# A nanobody against carbonic anhydrase

The target is carbonic anhydrase from Parvibaculum: MDAIDSLIEGYRSFRAGTYKQNEERYQALAAKRQQPKALIIACCDSRADPAMVFSADPGELFVVRNVANLVPPYQPDSHYHGTSAALEFGVKGLEIADIIVMGHAGCGGIEALYEAGCGHPPEGDFISNWMSLATGVETAIRTKHGDLEKPGLLRLMEQGAVVQSLDMLRTFPFIAEREKAGKLRLHGWFYGIGTGILSIYDPATERFDAVPE

The starting nanobody, numbered sequentially along its chain: QVQLVESGGGLVQAGDSLRLACAASGILFLINAMGWFRQAPGKEREYIARIKLSDGKTYYADSVKGRYTISRDNAKNTAYLQMNSLKPEDTANYYCAARRFDFPSEYPAFYVYWGQGTQVTVSS

The two are predicted to dock like this:
Amino acid sequence: MDAIDSLIEGYRSFRAGTYKQNEERYQALAAKRQQPKALIIACCDSRADPAMVFSADPGELFVVRNVANLVPPYQPDSHYHGTSAALEFGVKGLEIADIIVMGHAGCGGIEALYEAGCGHPPEGDFISNWMSLATGVETAIRTKHGDLEKPGLLRLMEQGAVVQSLDMLRTFPFIAEREKAGKLRLHGWFYGIGTGILSIYDPATERFDAVPE
Amino acid sequence: QVQLVESGGGLVQAGDSLRLACAASGILFLINAMGWFRQAPGKEREYIARIKLSDGKTYYADSVKGRYTISRDNAKNTAYLQMNSLKPEDTANYYCAARRFDFPSEYPAFYVYWGQGTQVTVSS
Repeated sequence: MDAIDSLIEGYRSFRAGTYKQNEERYQALAAKRQQPKALIIACCDSRADPAMVFSADPGELFVVRNVANLVPPYQPDSHYHGTSAALEFGVKGLEIADIIVMGHAGCGGIEALYEAGCGHPPEGDFISNWMSLATGVETAIRTKHGDLEKPGLLRLMEQGAVVQSLDMLRTFPFIAEREKAGKLRLHGWFYGIGTGILSIYDPATERFDAVPE
Repeated sequence: QVQLVESGGGLVQAGDSLRLACAASGILFLINAMGWFRQAPGKEREYIARIKLSDGKTYYADSVKGRYTISRDNAKNTAYLQMNSLKPEDTANYYCAARRFDFPSEYPAFYVYWGQGTQVTVSS
């Protein structure tokens, strides 16, 4: 079966099954402005879909996905800023009070960042520049943990990118003000694709700790 | 957690020099750049200088370029701000700050850890 045909069959199954069984619920969602419980910034990686990982129902999550779950700094200029626009919509427009940055193990964007630091930047017009947002993470990890082998360095860079994205979120005035006022919380999460384990960043210890099973 | 403690402030005459120190303690693995800011009464906090801890590269605001020098002693986890040819306009509370990751921006929101400040007063 063609990949497109397979997706269309999945839609038909959803329409005839899940949608039909929950039709009133879906229609109620359509009748009102969405009220998501959280905003999640996650990687585009097909193995790390937040709705699947957290078993979320429709309307529960406001999701932004990009390469390596990065947040650019606040730059309200004339350029096109997709992640920044989604943050503004979710925080100011929808009044979402919890923002989660979810990183993951085996991130291809972080591997590209690592390779660029070794003198082998990725080919193409966009990935290298996008990943340069996290050059400071690569430099810090390589400088302080130069004895680690590649898998260990990648893990620390994957987690460091989550922490940097939390810092970048605080460059947005409407986020920083709400956090300071106690009206908004920022969360750093890390998902192990191979284990299914979620870890949560603890600002007090500056470490990621596994959620108990 | 990282704690920053400034020292070296005080009262000096115009034309004098002064050296500020900022000692960092705590989980120092977490910081990769340190900087100085100042705030005069009724004014916004002003970026002064930044030093990248990995390679020692330094950056300065135009207002102090040529008169101030930021440096560091990695063994003591201390950053210094040498201030020369001081003017009454340099009177301010001087803050040390540190950030997790270096990034080419002067924006204070990039600095996660802040000291309490040390007062510098330059009399005419």

All structures and binding effects here are computed predictions, however plausible, and none has been measured.

## The CDR3 contact surface

Step 1 makes Phe110Ile in the starting binder, our first reference, where Phe110 packs against the target's Pro73, Met168 and Thr171. Following this substitution, the binder is predicted to bind about as tightly as the reference, which stays. Ile110 keeps Met168 and Thr171 but loses Pro73. Elsewhere, binder Ala109 leaves Thr171, while binder Gln1 and Tyr107 gain hydrogen bonds to the target's backbone at Ala204 and Tyr74. The gains and losses may cancel.

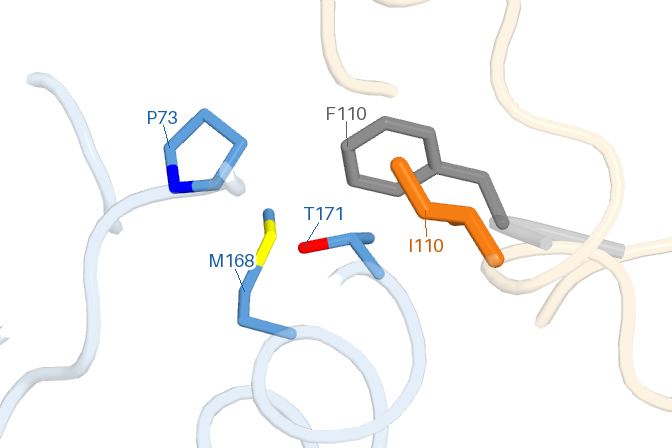
Phe110Ile beside target Pro73, Met168 and Thr171, with the old side chain gray, the new one orange and target residues blue. In every panel, a dashed line is a polar contact in that particular model; the text goes by what most predictions agree on, which may be fewer bonds.

Step 2, Asp102Pro, replaces a residue that only grazes the target's Gly136. Per the model, binding moves downward, and the substitution is dropped. No reliable pose emerges. Proline restricts the backbone and may disturb the loop in this sequence context.

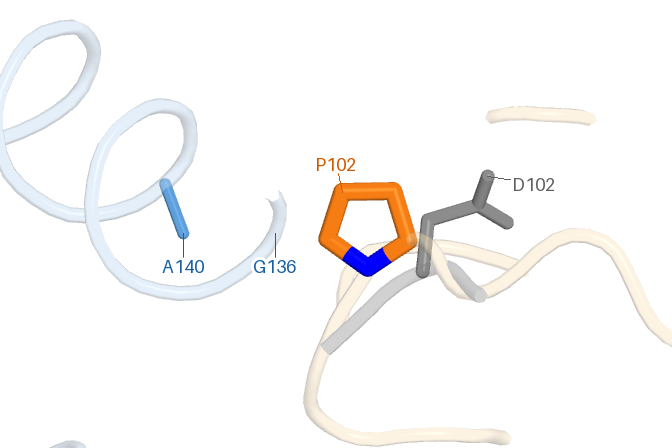
Asp102Pro near target Gly136 and Ala140.

## CDR1 and the neighboring CDR3 contacts

Step 3, Leu30Val, shortens a CDR1 side chain resting on the target's Glu206. As a result, predicted affinity increases, and this variant becomes the reference. Val30 still touches Glu206, and binder Ile27 now packs against target Thr205 and Glu206, while binder Phe29 stops packing on target Lys144 and His145. The smaller residue probably lets the loop settle differently.

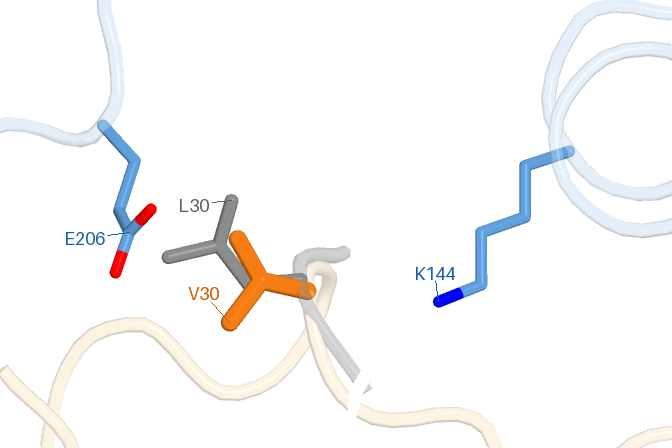
Leu30Val with target Lys144 and Glu206.

Step 4 combines Phe29Tyr, Ile31Leu, Ala109Arg and Phe110Val. Binder Phe29 and Ile31 make backbone hydrogen bonds to target Lys144, Ala109 touches target Thr171, and Phe110 covers target Pro73, Met168 and Thr171. Carrying all four, the binder is expected to attach far less firmly, so the reference stands. Its placement is uncertain. A long, charged arginine may fit poorly where alanine sat, but its effect is not isolated.

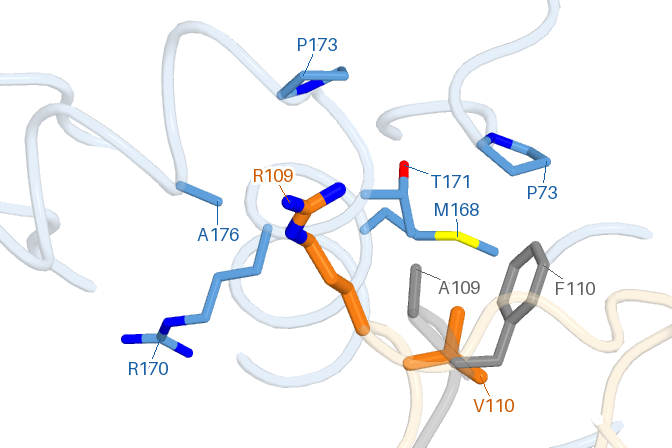
Ala109Arg and Phe110Val near target Pro73, Met168, Arg170 and Thr171.

Step 5, Val30Phe, enlarges the side chain against target Glu206. Following this change, the binder is predicted to bind much less tightly, and Val30 is retained. There is no dependable pose, though a ring may be too bulky for the space valine occupies.

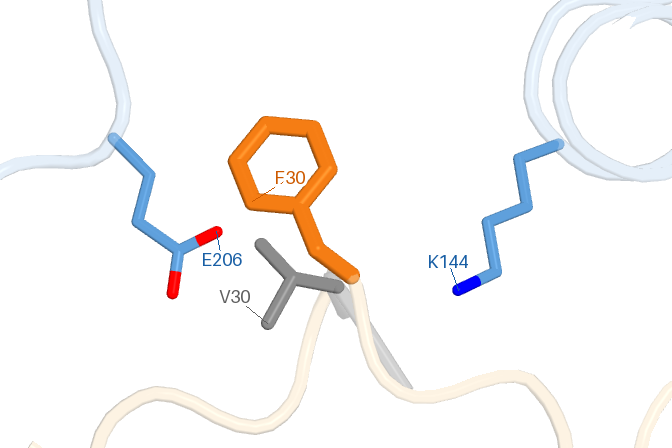
Val30Phe with target Lys144 and Glu206.

## The aromatic residues of CDR3

Step 6 brings Phe101Leu, Phe103Thr, Ala109Gly and Val112Asn. Binder Phe101 lies across the target's helical residues Gly136, Val137, Ala140, Gly160, Val163 and Gln164, and Phe103 meets target Pro73, Leu133 and Met168. Ala109 touches target Thr171, and Val112 brushes target Asp167. Per the model, binding falls steeply, and the set is discarded. The complex is not confidently modelled. All four changes remove nonpolar surface, a plausible shared cause.

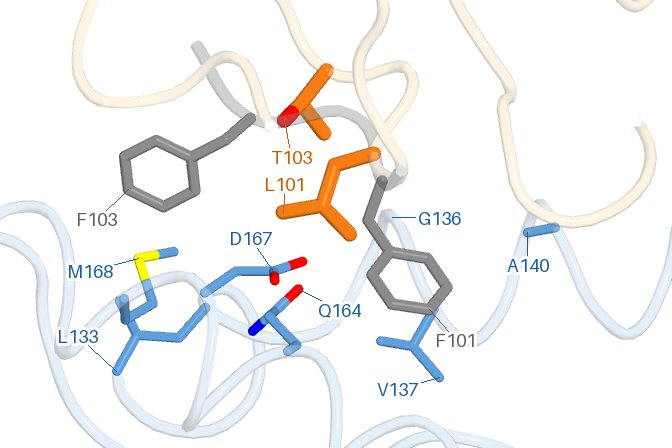
Phe101Leu and Phe103Thr, laid onto the reference pose, near target Leu133, Val137, Ala140 and Met168.

Step 7 makes Phe103Met alone, replacing the ring against target Pro73, Leu133 and Met168. As a result, computed affinity decreases sharply, and Phe103 stays. No convincing pose is found. Since methionine is also nonpolar, this patch probably needs the shape of a flat, rigid ring as well as its hydrophobicity.

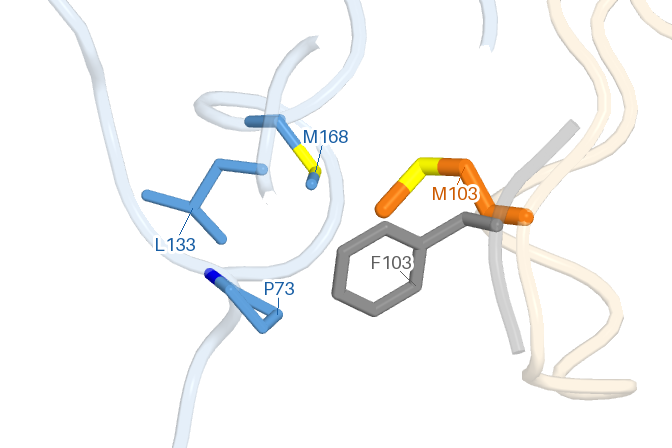
Phe103Met with target Pro73, Leu133 and Met168.

Step 8 combines Ile31Gln, Asn32Phe, Arg100Tyr and Phe110Tyr. Binder Ile31 and Asn32 hydrogen-bond to target Lys144, and Phe110 packs as before. Arg100 forms salt bridges with the target's Asp167 and Glu206, hydrogen-bonds to its Tyr201 and packs on its Val163, despite the like charge of its nearby Arg170. Carrying these substitutions, the binder is expected to attach far less firmly, and none is kept. The pose is unresolved. Tyrosine cannot replace arginine's salt bridges, which may account for part of the loss.

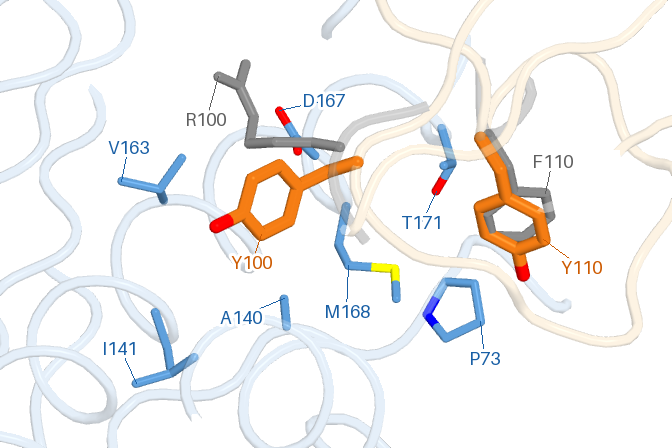
Arg100Tyr and Phe110Tyr, laid onto the reference pose, near target Val163, Asp167, Met168 and Thr171.

Step 9 makes Phe29Leu, Ser54Thr, Phe101Leu and Phe103Leu. Binder Phe29 bonds through its backbone to target Lys144, Ser54 in CDR2 grazes target Thr143, and the two CDR3 rings cover the patches described above. Following these changes, predicted binding is much weaker, so the reference holds. No trustworthy pose results. The leucines may cover too little of the target, though individual effects cannot be separated.

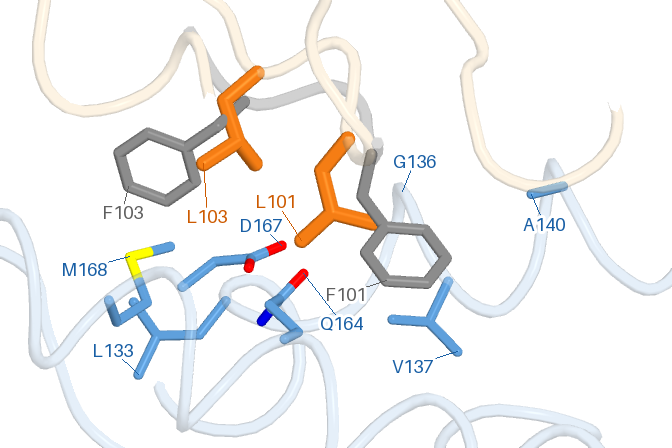
Phe101Leu and Phe103Leu, laid onto the reference pose, near target Leu133, Val137, Gln164 and Met168.

Step 10 joins Ile27Phe, Arg100Lys, Phe101Leu and Phe103Tyr. This alters Ile27's contact with target Thr205 and Glu206, Arg100's salt bridges and both ring contacts. Per the model, binding moves far downward, and the variant is set aside. Again the pose is uncertain. Lysine keeps the charge and tyrosine the ring, but lysine offers fewer hydrogen bonds and tyrosine adds a polar hydroxyl. Any of the four could contribute.

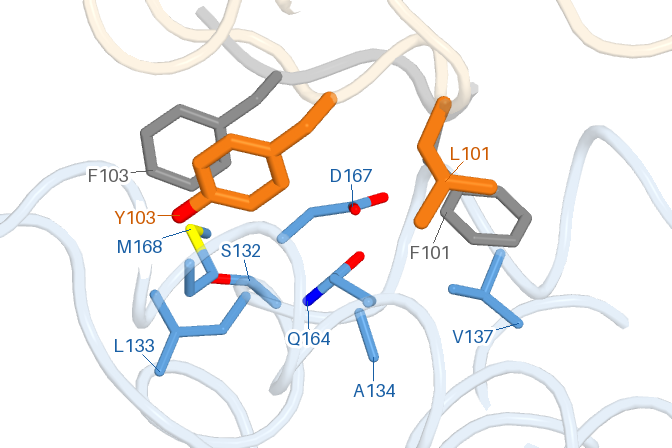
Phe101Leu and Phe103Tyr near target Leu133, Val137, Gln164 and Met168.

## Loop positions around Lys144, Gly136 and Glu206

Step 11 makes Phe29Tyr alone, at a residue whose backbone bonds to target Lys144. With this substitution, predicted affinity roughly holds, and the reference is unchanged. Tyr29 keeps the bond, presumably because it does not depend on the side chain.

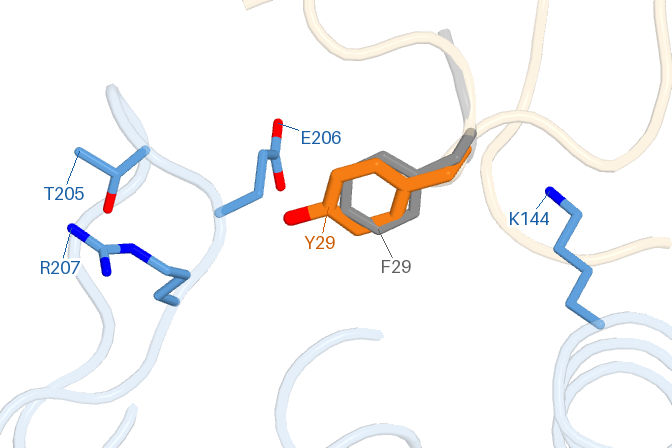
Phe29Tyr near target Lys144, Thr205, Glu206 and Arg207.

Step 12, Asp102Gln, returns to the residue skimming target Gly136. Carrying glutamine, the binder is expected to attach much less firmly, so Asp102 remains. No reliable pose appears, and so slight an original contact does not explain the loss.

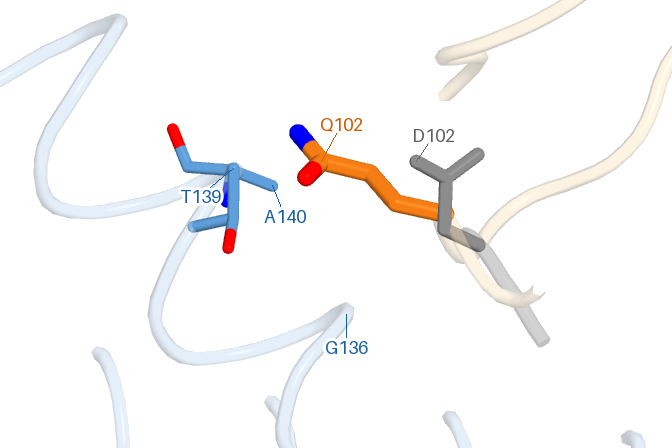
Asp102Gln, laid onto the reference pose, near target Gly136, Thr139 and Ala140.

Step 13 combines Phe29Leu, Val30Phe, Tyr107Gly and Val112Thr. Binder Phe29 bonds to target Lys144, Val30 rests on target Glu206, Tyr107 has no lasting contact, and Val112 brushes target Asp167. Following these changes, the binder is predicted to bind less tightly, and they are dropped. Phe30 packs on target Ile141 instead of Glu206, and both Leu29 and binder Asn32 lack the earlier hydrogen bonds to Lys144. Accommodating the ring may displace CDR1, although other changes accompany it.

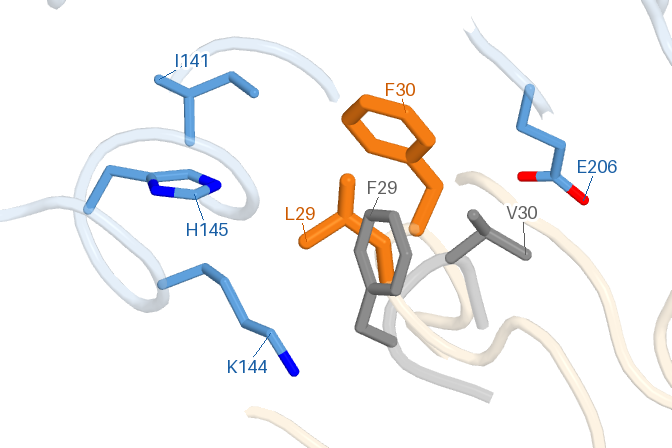
Val30Phe and Phe29Leu near target Ile141, Lys144, His145 and Glu206.

Step 14, Leu28Val, changes a CDR1 residue with no persistent target contact. Per the model, binding moves upward, and this variant becomes the reference. Val28 makes no steady contact either, so the contacts leave the gain unexplained. An effect on loop shape is possible.

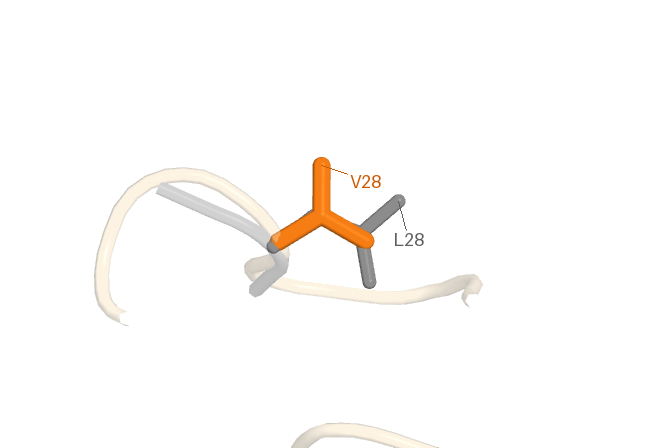
Leu28Val, with no target residue close enough to draw.

Step 15, Val30Glu, replaces the valine resting on target Glu206. As a result, predicted affinity decreases greatly, and valine stays. Glu30 still packs there but brings two negative charges together, and binder Arg100 loses its salt bridge to Glu206. Repulsion probably disrupts this arrangement.

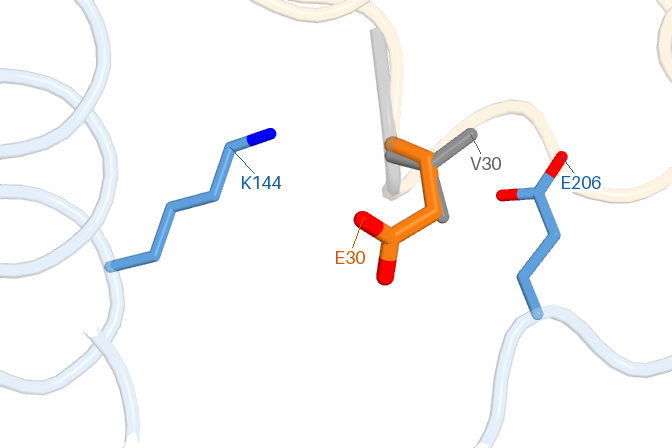
Val30Glu with target Lys144 and Glu206.

Step 16 combines Phe29Glu, Arg99Met, Asp102Pro and Phe110Ile. Binder Phe29 bonds to target Lys144, Arg99 has no stable contact, Asp102 grazes target Gly136, and Phe110 currently touches target Pro73 and Thr171. Carrying all four, the binder is expected to attach more firmly, and it becomes the reference. Glu29 keeps the backbone bond, Met99 makes no steady contact, Pro102 packs on Gly136, and Ile110 packs on Met168 and Thr171. On their own in the starting design, Asp102Pro was unfavorable and Phe110Ile about neutral, so context probably matters and no single substitution earns the credit.

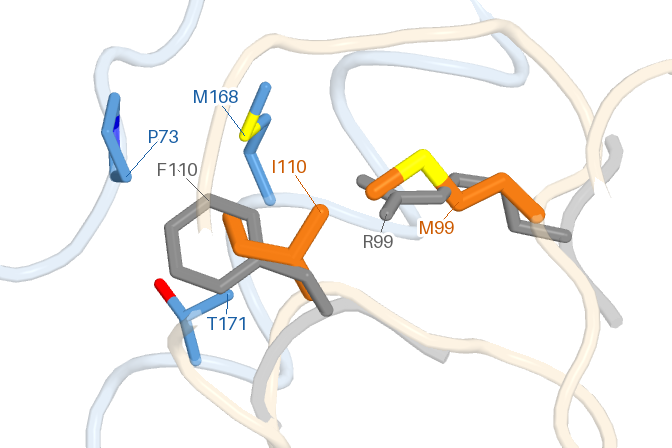
Phe110Ile and Arg99Met, with target Pro73, Met168 and Thr171.

## What the target asks of a binder

The best design comes from step 16: QVQLVESGGGLVQAGDSLRLACAASGIVEVINAMGWFRQAPGKEREYIARIKLSDGKTYYADSVKGRYTISRDNAKNTAYLQMNSLKPEDTANYYCAAMRFPFPSEYPAIYVYWGQGTQVTVSS

It carries Leu28Val, Phe29Glu, Leu30Val, Arg99Met, Asp102Pro and Phe110Ile. Its interface is confidently modelled, and its predicted binding is far stronger than that of the starting design.

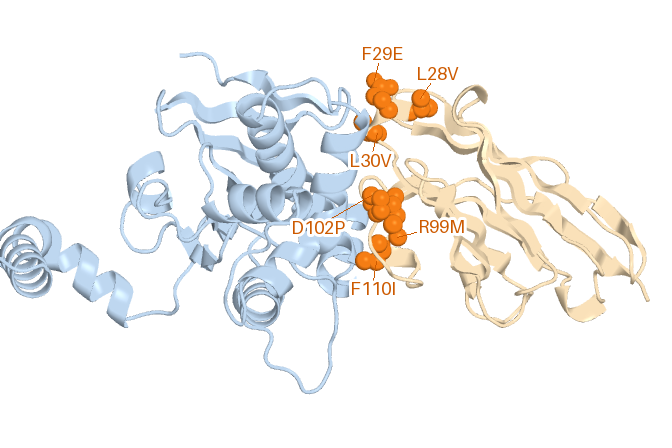
The final complex, with the target pale blue, the binder pale orange and side chains that differ from the start as orange spheres.

The predictions favor a CDR3 built around Phe101 on the target's helical surface, Phe103 against target Pro73, Leu133 and Met168, and Arg100 bridging target Asp167 and Glu206. The evidence is most direct for Phe103, since the other two were changed only in combinations. Binder position 110 accepts phenylalanine or isoleucine against target Thr171, and Tyr113 supplies another hydrogen bond to Glu206.

In CDR1, they favor valine at 28, a small nonpolar residue at 30, and preserved hydrogen bonds to target Lys144 from Asn32 and the backbone of position 29, whose side chain can vary. They disfavor a ring or a negative charge at 30, methionine at 103 and glutamine at 102, and they support proline at 102 only alongside the other changes in the best design.